# Mutational analysis of a nanobody against a DUF7079 family protein

The site on this DUF7079 family protein from Pseudomonadota poses a mixed chemical problem. Its helices display large aromatic and aliphatic side chains next to positively charged arginines, so a binder has to cover a greasy surface while accommodating charges that are costly to remove from water. The binder here is a nanobody (VHH) of 121 residues.

Target sequence: MKSRDQQAPEPLTAERLEVWTVLSELFLDTELSDGDLRRIAANLRESPYAPAEIGRILRSEVMPAFGANLASVAGEWTPWSEDEVRAIMTRSLHGNRIARWFAAFFAWRMIREDWRRIEAMLE

Starting nanobody sequence: QVQLVESGGGLVQAGGSLRLSCAASGFTSRIYIMAWYRQAPGKEREWVAAISSIDNATRYADSVKGRFTISRDNAKNTVYLQMNSLKPEDTAVYYCNVFTMDEDYYYDDYWGQGTQVTVSA

Co-folded model of the target and the binder:
């Protein structure tokens, strides 16, 4: 019997993990400055994904994964490591759909303005 | 065209109960979560309770667990908040909130105008 670790989601590539890690910064318990948003946009532009696809990755993958953390006060304002992001995303992509919708519900209004500004910089 | 109509607010003594209702209409995107928020004077709006429109799973803020119950009428796109054992700190404007998602995973939310709940000592 194969373990769940051996059935990681198809998009688990170095490029995808890097995009997930950059997008996870939107979920830190701190306000992002204009300089932070420009840095995030620059990092996203280095990926092989088109801006529209980055937006889809945020909405369909990252928000459902990281939104659960916003339902409780996250005491940590330090960026997640790539290993932490990998673990969080792997669990979420195999996780319960309803829980993911609650996570997206909690996350969306918290990050939507920062994302709108970043998205404008990608175009 | 989208309408959220709250009702059921009012003045009540501490220890009393109220039932809020919110009727949702005019939505073209699928409704995923219906929720209640509240805002006391001088404070930020805070989440109170949420219910999934798909399977009626519920979530509650810690401050209201055991006292408030969210529910919905499956046929009417109407969400309810039964508020029991009310305390003066529950005094706020209560807002209905509807969370939608389209086919491209664009999220949006919609808010009612609010209904005042006042709990006297």
């Amino acid at each position: 019997m194969k373990s769940r670790d051996q059935q990681a989601p198809e998009p688990l590539t170095a490029e995808r993990l890097e995009v997930w890690t950059v997008l996870s910064e939107l979920f830190l318990d701190t306000e992002l400055s204009d300089g932070d948003l420009r840095r995030i946009a620059a990092n996203l532009r280095e990926s092989p994904y088109a801006p529209a696809e980055i937006g889809r990755i945020l909405r369909s993958e990252v928000m459902p994964a990281f939104g659960a953390n916003l339902a409780s006060v996250a005491g940590e304002w330090t960026p997640w490591s790539e290993d932490e992001v990998r673990a969080i995303m792997t669990r979420s992509l195999h996780g319960n759909r309803i829980a993911r919708w609650f996570a997206a519900f909690f996350a969306w209004r918290m990050i939507r303005e920062d994302w709108r500004r970043i998205e404008a910089m990608l175009e | 065209q989208v309408q959220l109509v709250e009702s059921g607010g009012g003045l009540v003594q501490a220890g009393g109960s109220l039932r809020l209702s919110c009727a949702a209409s005019g939505f073209t995107s699928r409704i995923y979560i219906m929720a209640w928020y509240r805002q006391a004077p001088g404070k930020e709006r805070e989440w109170v309770a949420a219910i999934s429109s798909i399977d009626n799973a519920t979530r509650y803020a810690d401050s209201v667990k055991g006292r408030f119950t969210i529910s919905r009428d499956n046929a009417k796109n109407t969400v309810y908040l039964q508020m029991n054992s009310l305390k003066p700190e529950d005094t706020a404007v209560y807002y209905c909130n509807v969370f939608t998602m389209d086919e491209d995973y664009y999220y949006d939310d919609y808010w009612g105008q609010g209904t005042q709940v006042t709990v006297s000592a």

All structures and binding effects described here are computed predictions, and none has been measured. Residues are numbered sequentially along each chain, with no antibody numbering scheme.

In the starting model, CDR1 and CDR2 face target I98, W101, F102 and F105. CDR3 reaches toward target R59, M63, W108 and R109, and framework residues also meet target F105, F106 and R109. Each mutant is made from and compared with the working design, the best design found up to that point.

## I33Q and Y107F

The I33Q/Y107F mutant is predicted to bind the target far worse than the starting design. Binder I33 in CDR1 originally lies against target F102 and F105. Binder Y107 in CDR3 sits among target R59, M63, A104 and W108 and hydrogen-bonds to the backbone of that arginine.

The mutant cannot be placed reliably on the target. Glutamine brings a polar amide to an aromatic surface, and phenylalanine lacks the tyrosine hydroxyl, so either or both could be responsible. Neither is kept.

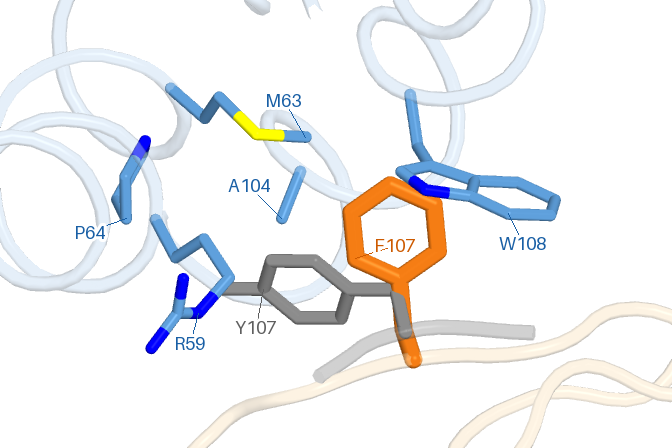
Y107F, with the mutant laid onto the earlier pose, showing the old side chain in gray, the new one in orange and target R59, M63, P64, A104 and W108 in blue. In every panel, a dashed line is a polar contact in that particular model; only those that persist from model to model count as bonds in the text.

## F99Y and Y105Q

With F99Y and Y105Q, predicted affinity is lower than that of the working design. Both positions belong to CDR3. Binder F99 rests on target F105 and W108, while binder Y105 lies along target R59 and S60 and hydrogen-bonds to the arginine through its own backbone.

No dependable binding geometry emerges for the mutant. A hydroxyl at position 99 may be hard to accommodate among aromatic rings, and glutamine at 105 gives up a flat face suited to arginine, but the effects cannot be separated. The starting design stays in use.

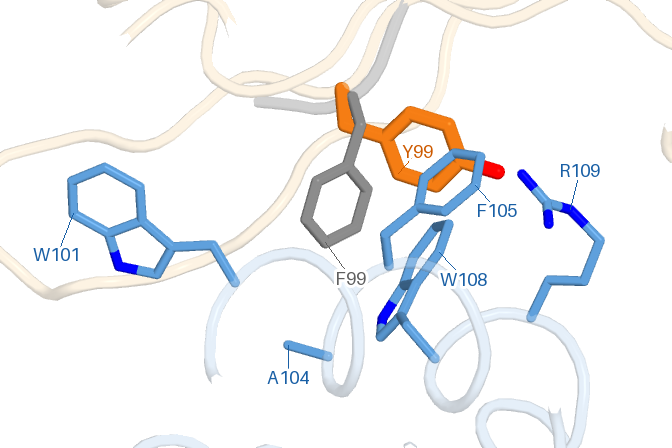
F99Y, with the mutant laid onto the earlier pose, beside target W101, A104, F105, W108 and R109.

## D55G

D55G greatly strengthens predicted binding. Binder D55 in CDR2 presses against target I98, whereas glycine hardly reaches it. Binder A57 gains contact with target F102, while binder I54 loses target I98 and binder D109 loses target W108.

Added contact is therefore an unlikely explanation. Removing a carboxylate from beside a hydrophobic side chain may avoid a desolvation cost, and glycine may also let the loop turn more comfortably. D55G enters the working design.

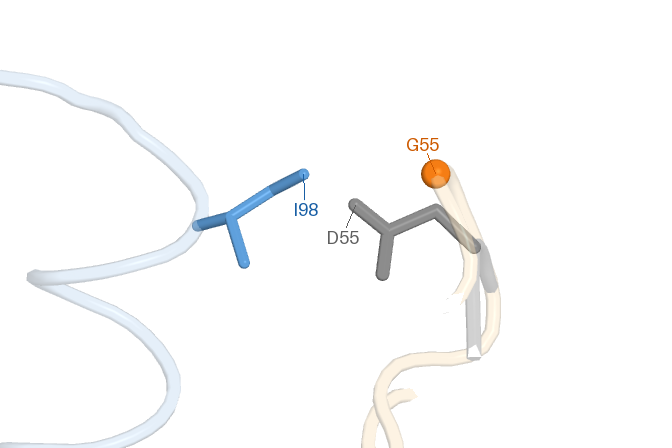
D55G beside target I98.

## I51L

Taken on its own, I51L appears to disfavor binding in the model. This CDR2 residue only grazes target F102 as either isoleucine or leucine, so the contacts do not explain the loss. Moving the side-chain branch might alter how the loop is supported from within the nanobody. Isoleucine is retained.

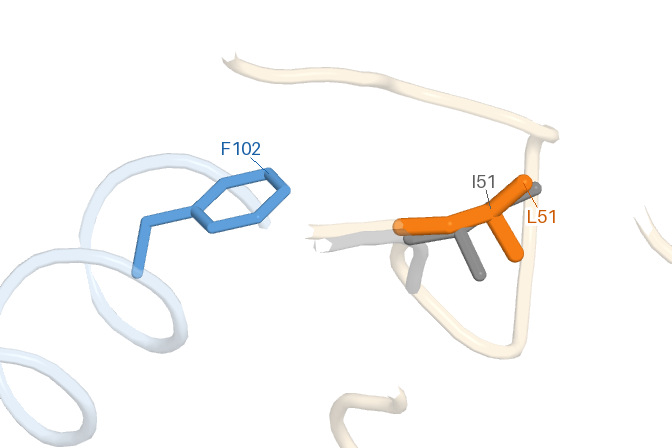
I51L with target F102.

## Y32L and S52A

The computed verdict on Y32L with S52A is that the pair stabilizes binding. Binder position 32 in CDR1 keeps its contact with target W101, and position 52 in CDR2 keeps target F102. Elsewhere, binder I33 gains target W101, and binder I54 and D109 recover target I98 and W108, respectively.

Both mutations shrink a side chain and remove a hydroxyl, which may let the loops settle more closely onto the hydrophobic helix. Neither can be credited alone, and both join D55G in the working design.

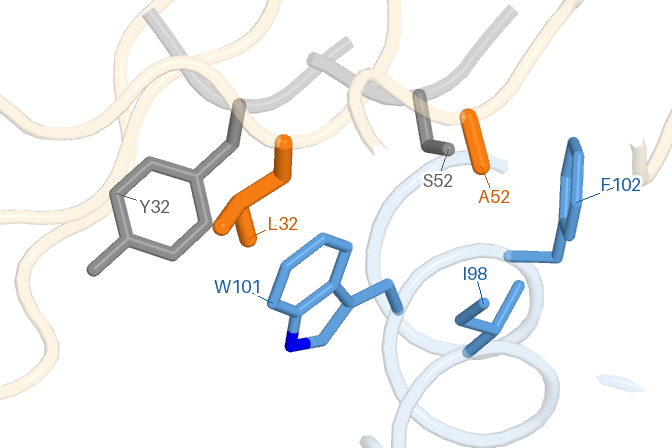
S52A and Y32L with target I98, W101 and F102.

## R30W and F99Y

For R30W with F99Y, predicted binding is sharply down. Binder R30 in CDR1 touches target W101, though it lies close to the like charge of target R97. Binder F99 contacts target A104, F105 and W108.

The mutant docks differently: binder W30 meets target S72, and binder Y99 lies against target N96 and A99, hydrogen-bonding to the backbone of N96. Any relief of charge repulsion apparently fails to compensate. F99Y has now appeared in two unfavorable pairs, which casts suspicion on the hydroxyl without isolating it. Both mutations are dropped.

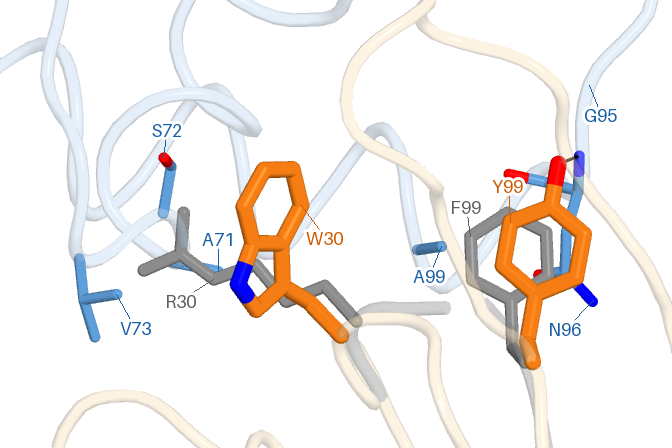
F99Y and R30W, with the old binder laid onto the new pose, near target A71, S72, V73, G95, N96 and A99.

## A35W

The A35W mutant is predicted to bind the target better. Binder A35, at the end of CDR1, reaches only target F105, whereas tryptophan spans target F102, F105 and F106. Binder A52 and A57 also gain contact with target I98.

There are costs: binder I33 and W47 lose target F105, and binder Y37 loses its hydrogen bond to target R109. The broad indole ring probably covers enough of the phenylalanine cluster to outweigh them. A35W is carried forward.

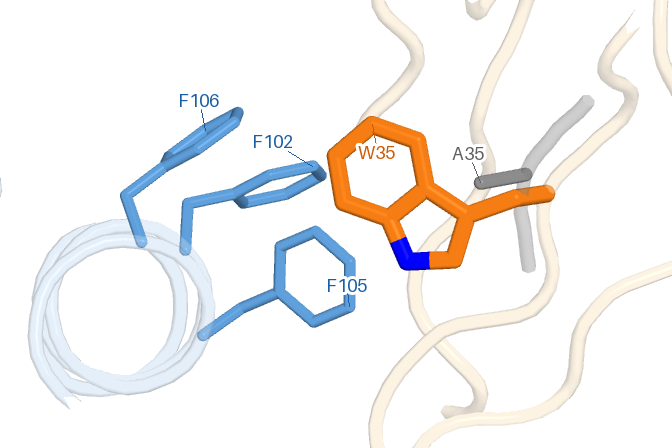
A35W with target F102, F105 and F106.

## I33S

By itself, I33S appears to disfavor modelled binding. Binder I33 bridges target W101 and F102, but serine makes only a glancing contact with F102. Binder A52 shifts from target I98 to F102, and binder A57 also loses I98.

A small polar side chain probably leaves these aromatic rings poorly covered. This agrees with the earlier mutant containing I33Q, and here position 33 is tested alone. The working design keeps isoleucine.

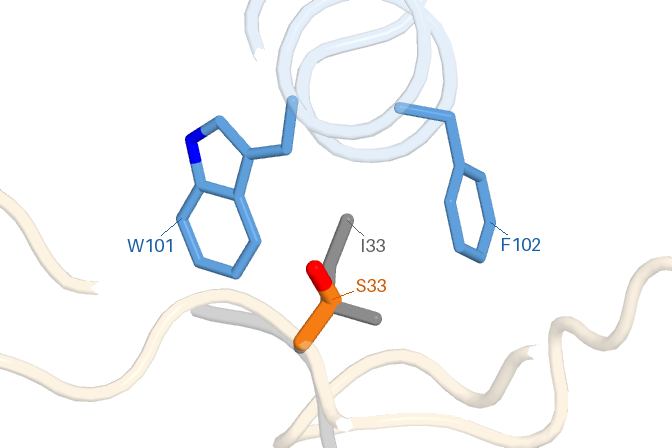
I33S with target W101 and F102.

## L32T

The verdict on L32T is neutral for predicted binding. Both leucine and threonine at this CDR1 position lie against target W101. Threonine's branched side chain may supply enough surface for the contact, suggesting that some polarity is tolerated here. With no clear gain, leucine stays.

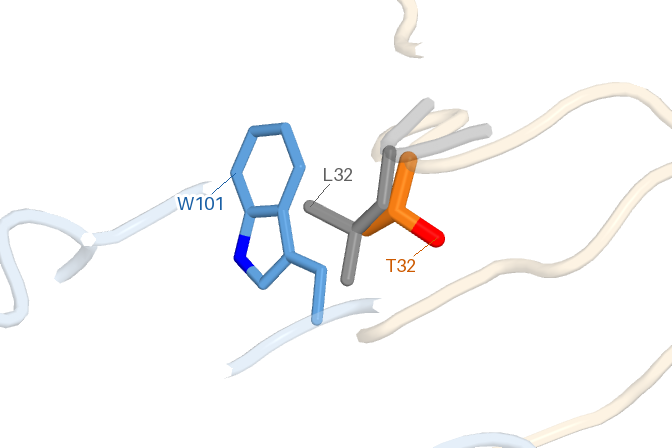
L32T beside target W101.

## Y105R and Y106W

For Y105R with Y106W, computed binding is far down. Binder Y105 lies against target R56, R59 and S60. Arginine loses that packing and keeps only the backbone hydrogen bond to target R59. Binder position 106 still touches target R59 as tryptophan, but the backbone hydrogen bond from binder D104 to that residue disappears.

Placing a positive charge beside target arginines is a plausible cause, although the bulkier tryptophan could also disturb CDR3. Neither mutation is adopted.

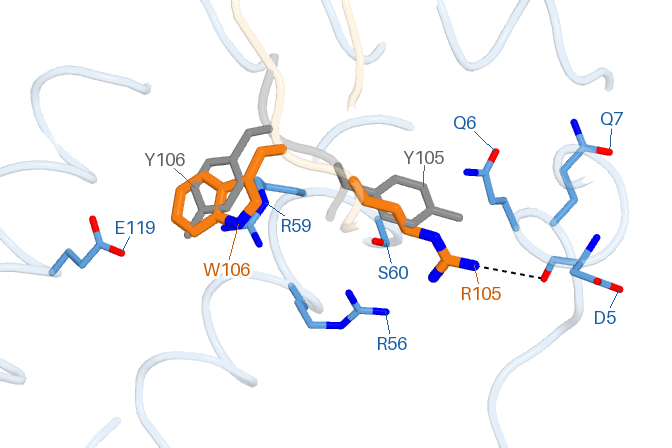
Y105R and Y106W with target residues including Q7, R56, R59 and S60.

## L32A

L32A greatly weakens predicted binding. Alanine still touches target W101, and binder M101 gains contact with that same tryptophan, so the contacts alone do not account for so large a loss. Since tyrosine, leucine and threonine are all workable at binder position 32, a lone methyl group may simply cover too little of the ring. Leucine is retained.

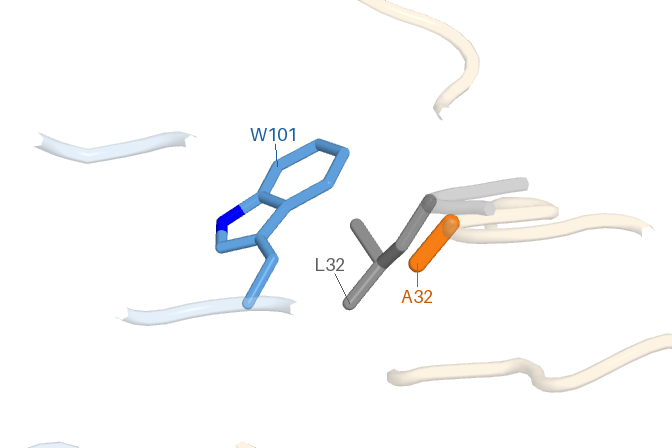
L32A beside target W101.

## F99P

Taken alone, F99P appears to disfavor predicted binding strongly. Binder F99 fits against target A104, F105 and W108, and with proline the model finds no trustworthy placement for the nanobody. Proline removes the aromatic ring, restricts the backbone and eliminates an amide hydrogen, so it may damage both the contact and the shape of CDR3. The working design is unchanged.

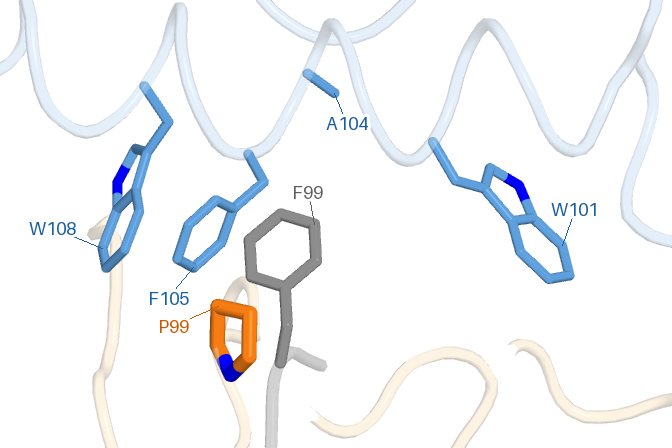
F99P, with the mutant laid onto the earlier pose, beside target W101, A104, F105 and W108.

## D109L

D109L is computed to be strongly destabilizing for binding. Binder D109 in CDR3 forms a salt bridge with target R109 and rests against target W108. How the mutant would sit on the target is uncertain.

Leucine is of broadly similar size but cannot pair with arginine, which makes the lost charge the likely cause. The contrast with D55G suggests that an aspartate's value depends on its neighbors: unhelpful against isoleucine, useful opposite arginine. D109 stays.

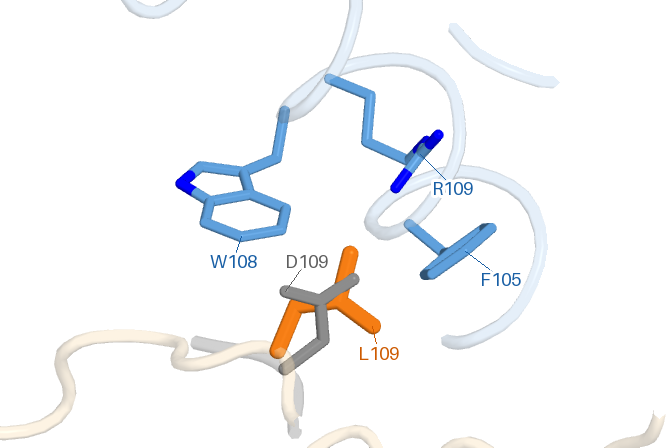
D109L, with the mutant laid onto the earlier pose, beside target F105, W108 and R109.

## Y107R

The call for Y107R is that predicted binding falls steeply. Binder Y107 contacts target R59, M63, A104 and W108 and hydrogen-bonds to the target backbone, whereas arginine finds no lasting partner. Binder Y106 takes over target M63 and A104, but binder Y105 loses target R56 and its hydrogen bond to target R59. In CDR2, A52 gains target F102 and A57 loses target I98.

A flexible cation seems poorly suited to a largely nonpolar pocket bordered by arginine, and the neighboring tyrosine apparently cannot compensate. Y107 is retained.

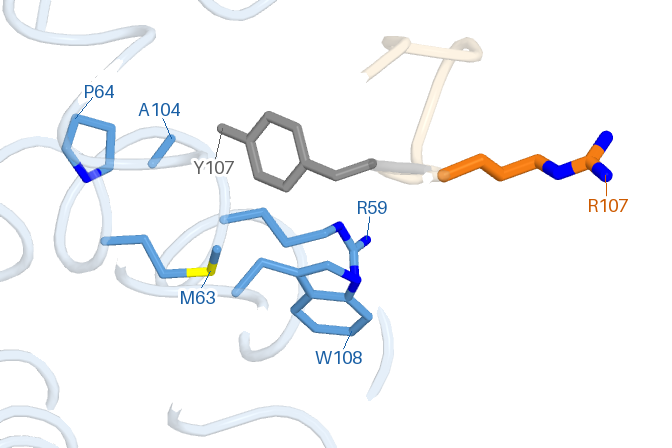
Y107R with target R59, M63, P64, A104 and W108.

## A52N

The A52N mutant is expected to bind the target worse. Asparagine keeps alanine's contact with target I98, but its CDR2 neighbors lose theirs: binder I54 leaves target I98 and W101, and binder A57 leaves I98. The larger, polar side chain may hold the loop away from the helix. Alanine is kept.

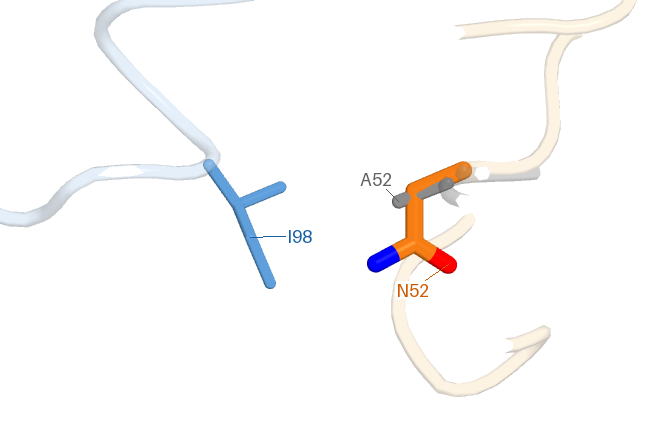
A52N beside target I98.

## The design with Y32L, A35W, S52A and D55G

The best design overall carries Y32L, A35W, S52A and D55G. It is predicted to bind far better than the starting nanobody, and its interface is modelled with confidence.

Final nanobody sequence: QVQLVESGGGLVQAGGSLRLSCAASGFTSRILIMWWYRQAPGKEREWVAAIASIGNATRYADSVKGRFTISRDNAKNTVYLQMNSLKPEDTAVYYCNVFTMDEDYYYDDYWGQGTQVTVSA

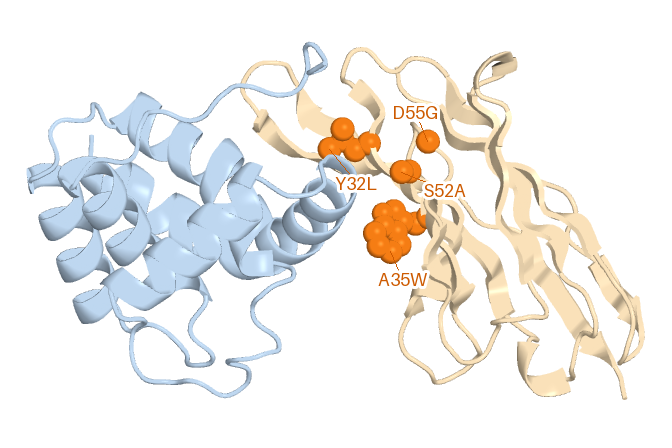
The whole final complex, with the target in pale blue, the binder in pale orange and the side chains that differ from the start as orange spheres.

## What this target wants from a binder

Over target I98, W101, F102, F105 and F106, the predictions favor mostly nonpolar side chains sized to their positions. In CDR1, that means tryptophan at 35, isoleucine at 33 and something larger than alanine at 32, where leucine and threonine do about equally well. In CDR2, they favor small residues, glycine at 55 and alanine at 52, which probably let I54 and A57 approach target I98.

In CDR3, the predictions favor keeping F99 against target F105 and W108, Y107 between target R59 and W108, and the negative charge of D109 opposite target R109. They also favor keeping the stretch from binder D104 to Y106, which holds target R59 with aromatic packing and backbone hydrogen bonds, although that evidence comes only from paired mutations.

The models argue against serine at binder position 33, asparagine at 52, aspartate at 55, proline at 99, leucine at 109, and arginine at 107 or possibly 105. Even a conservative change with little target contact, such as I51L, can carry a predicted cost.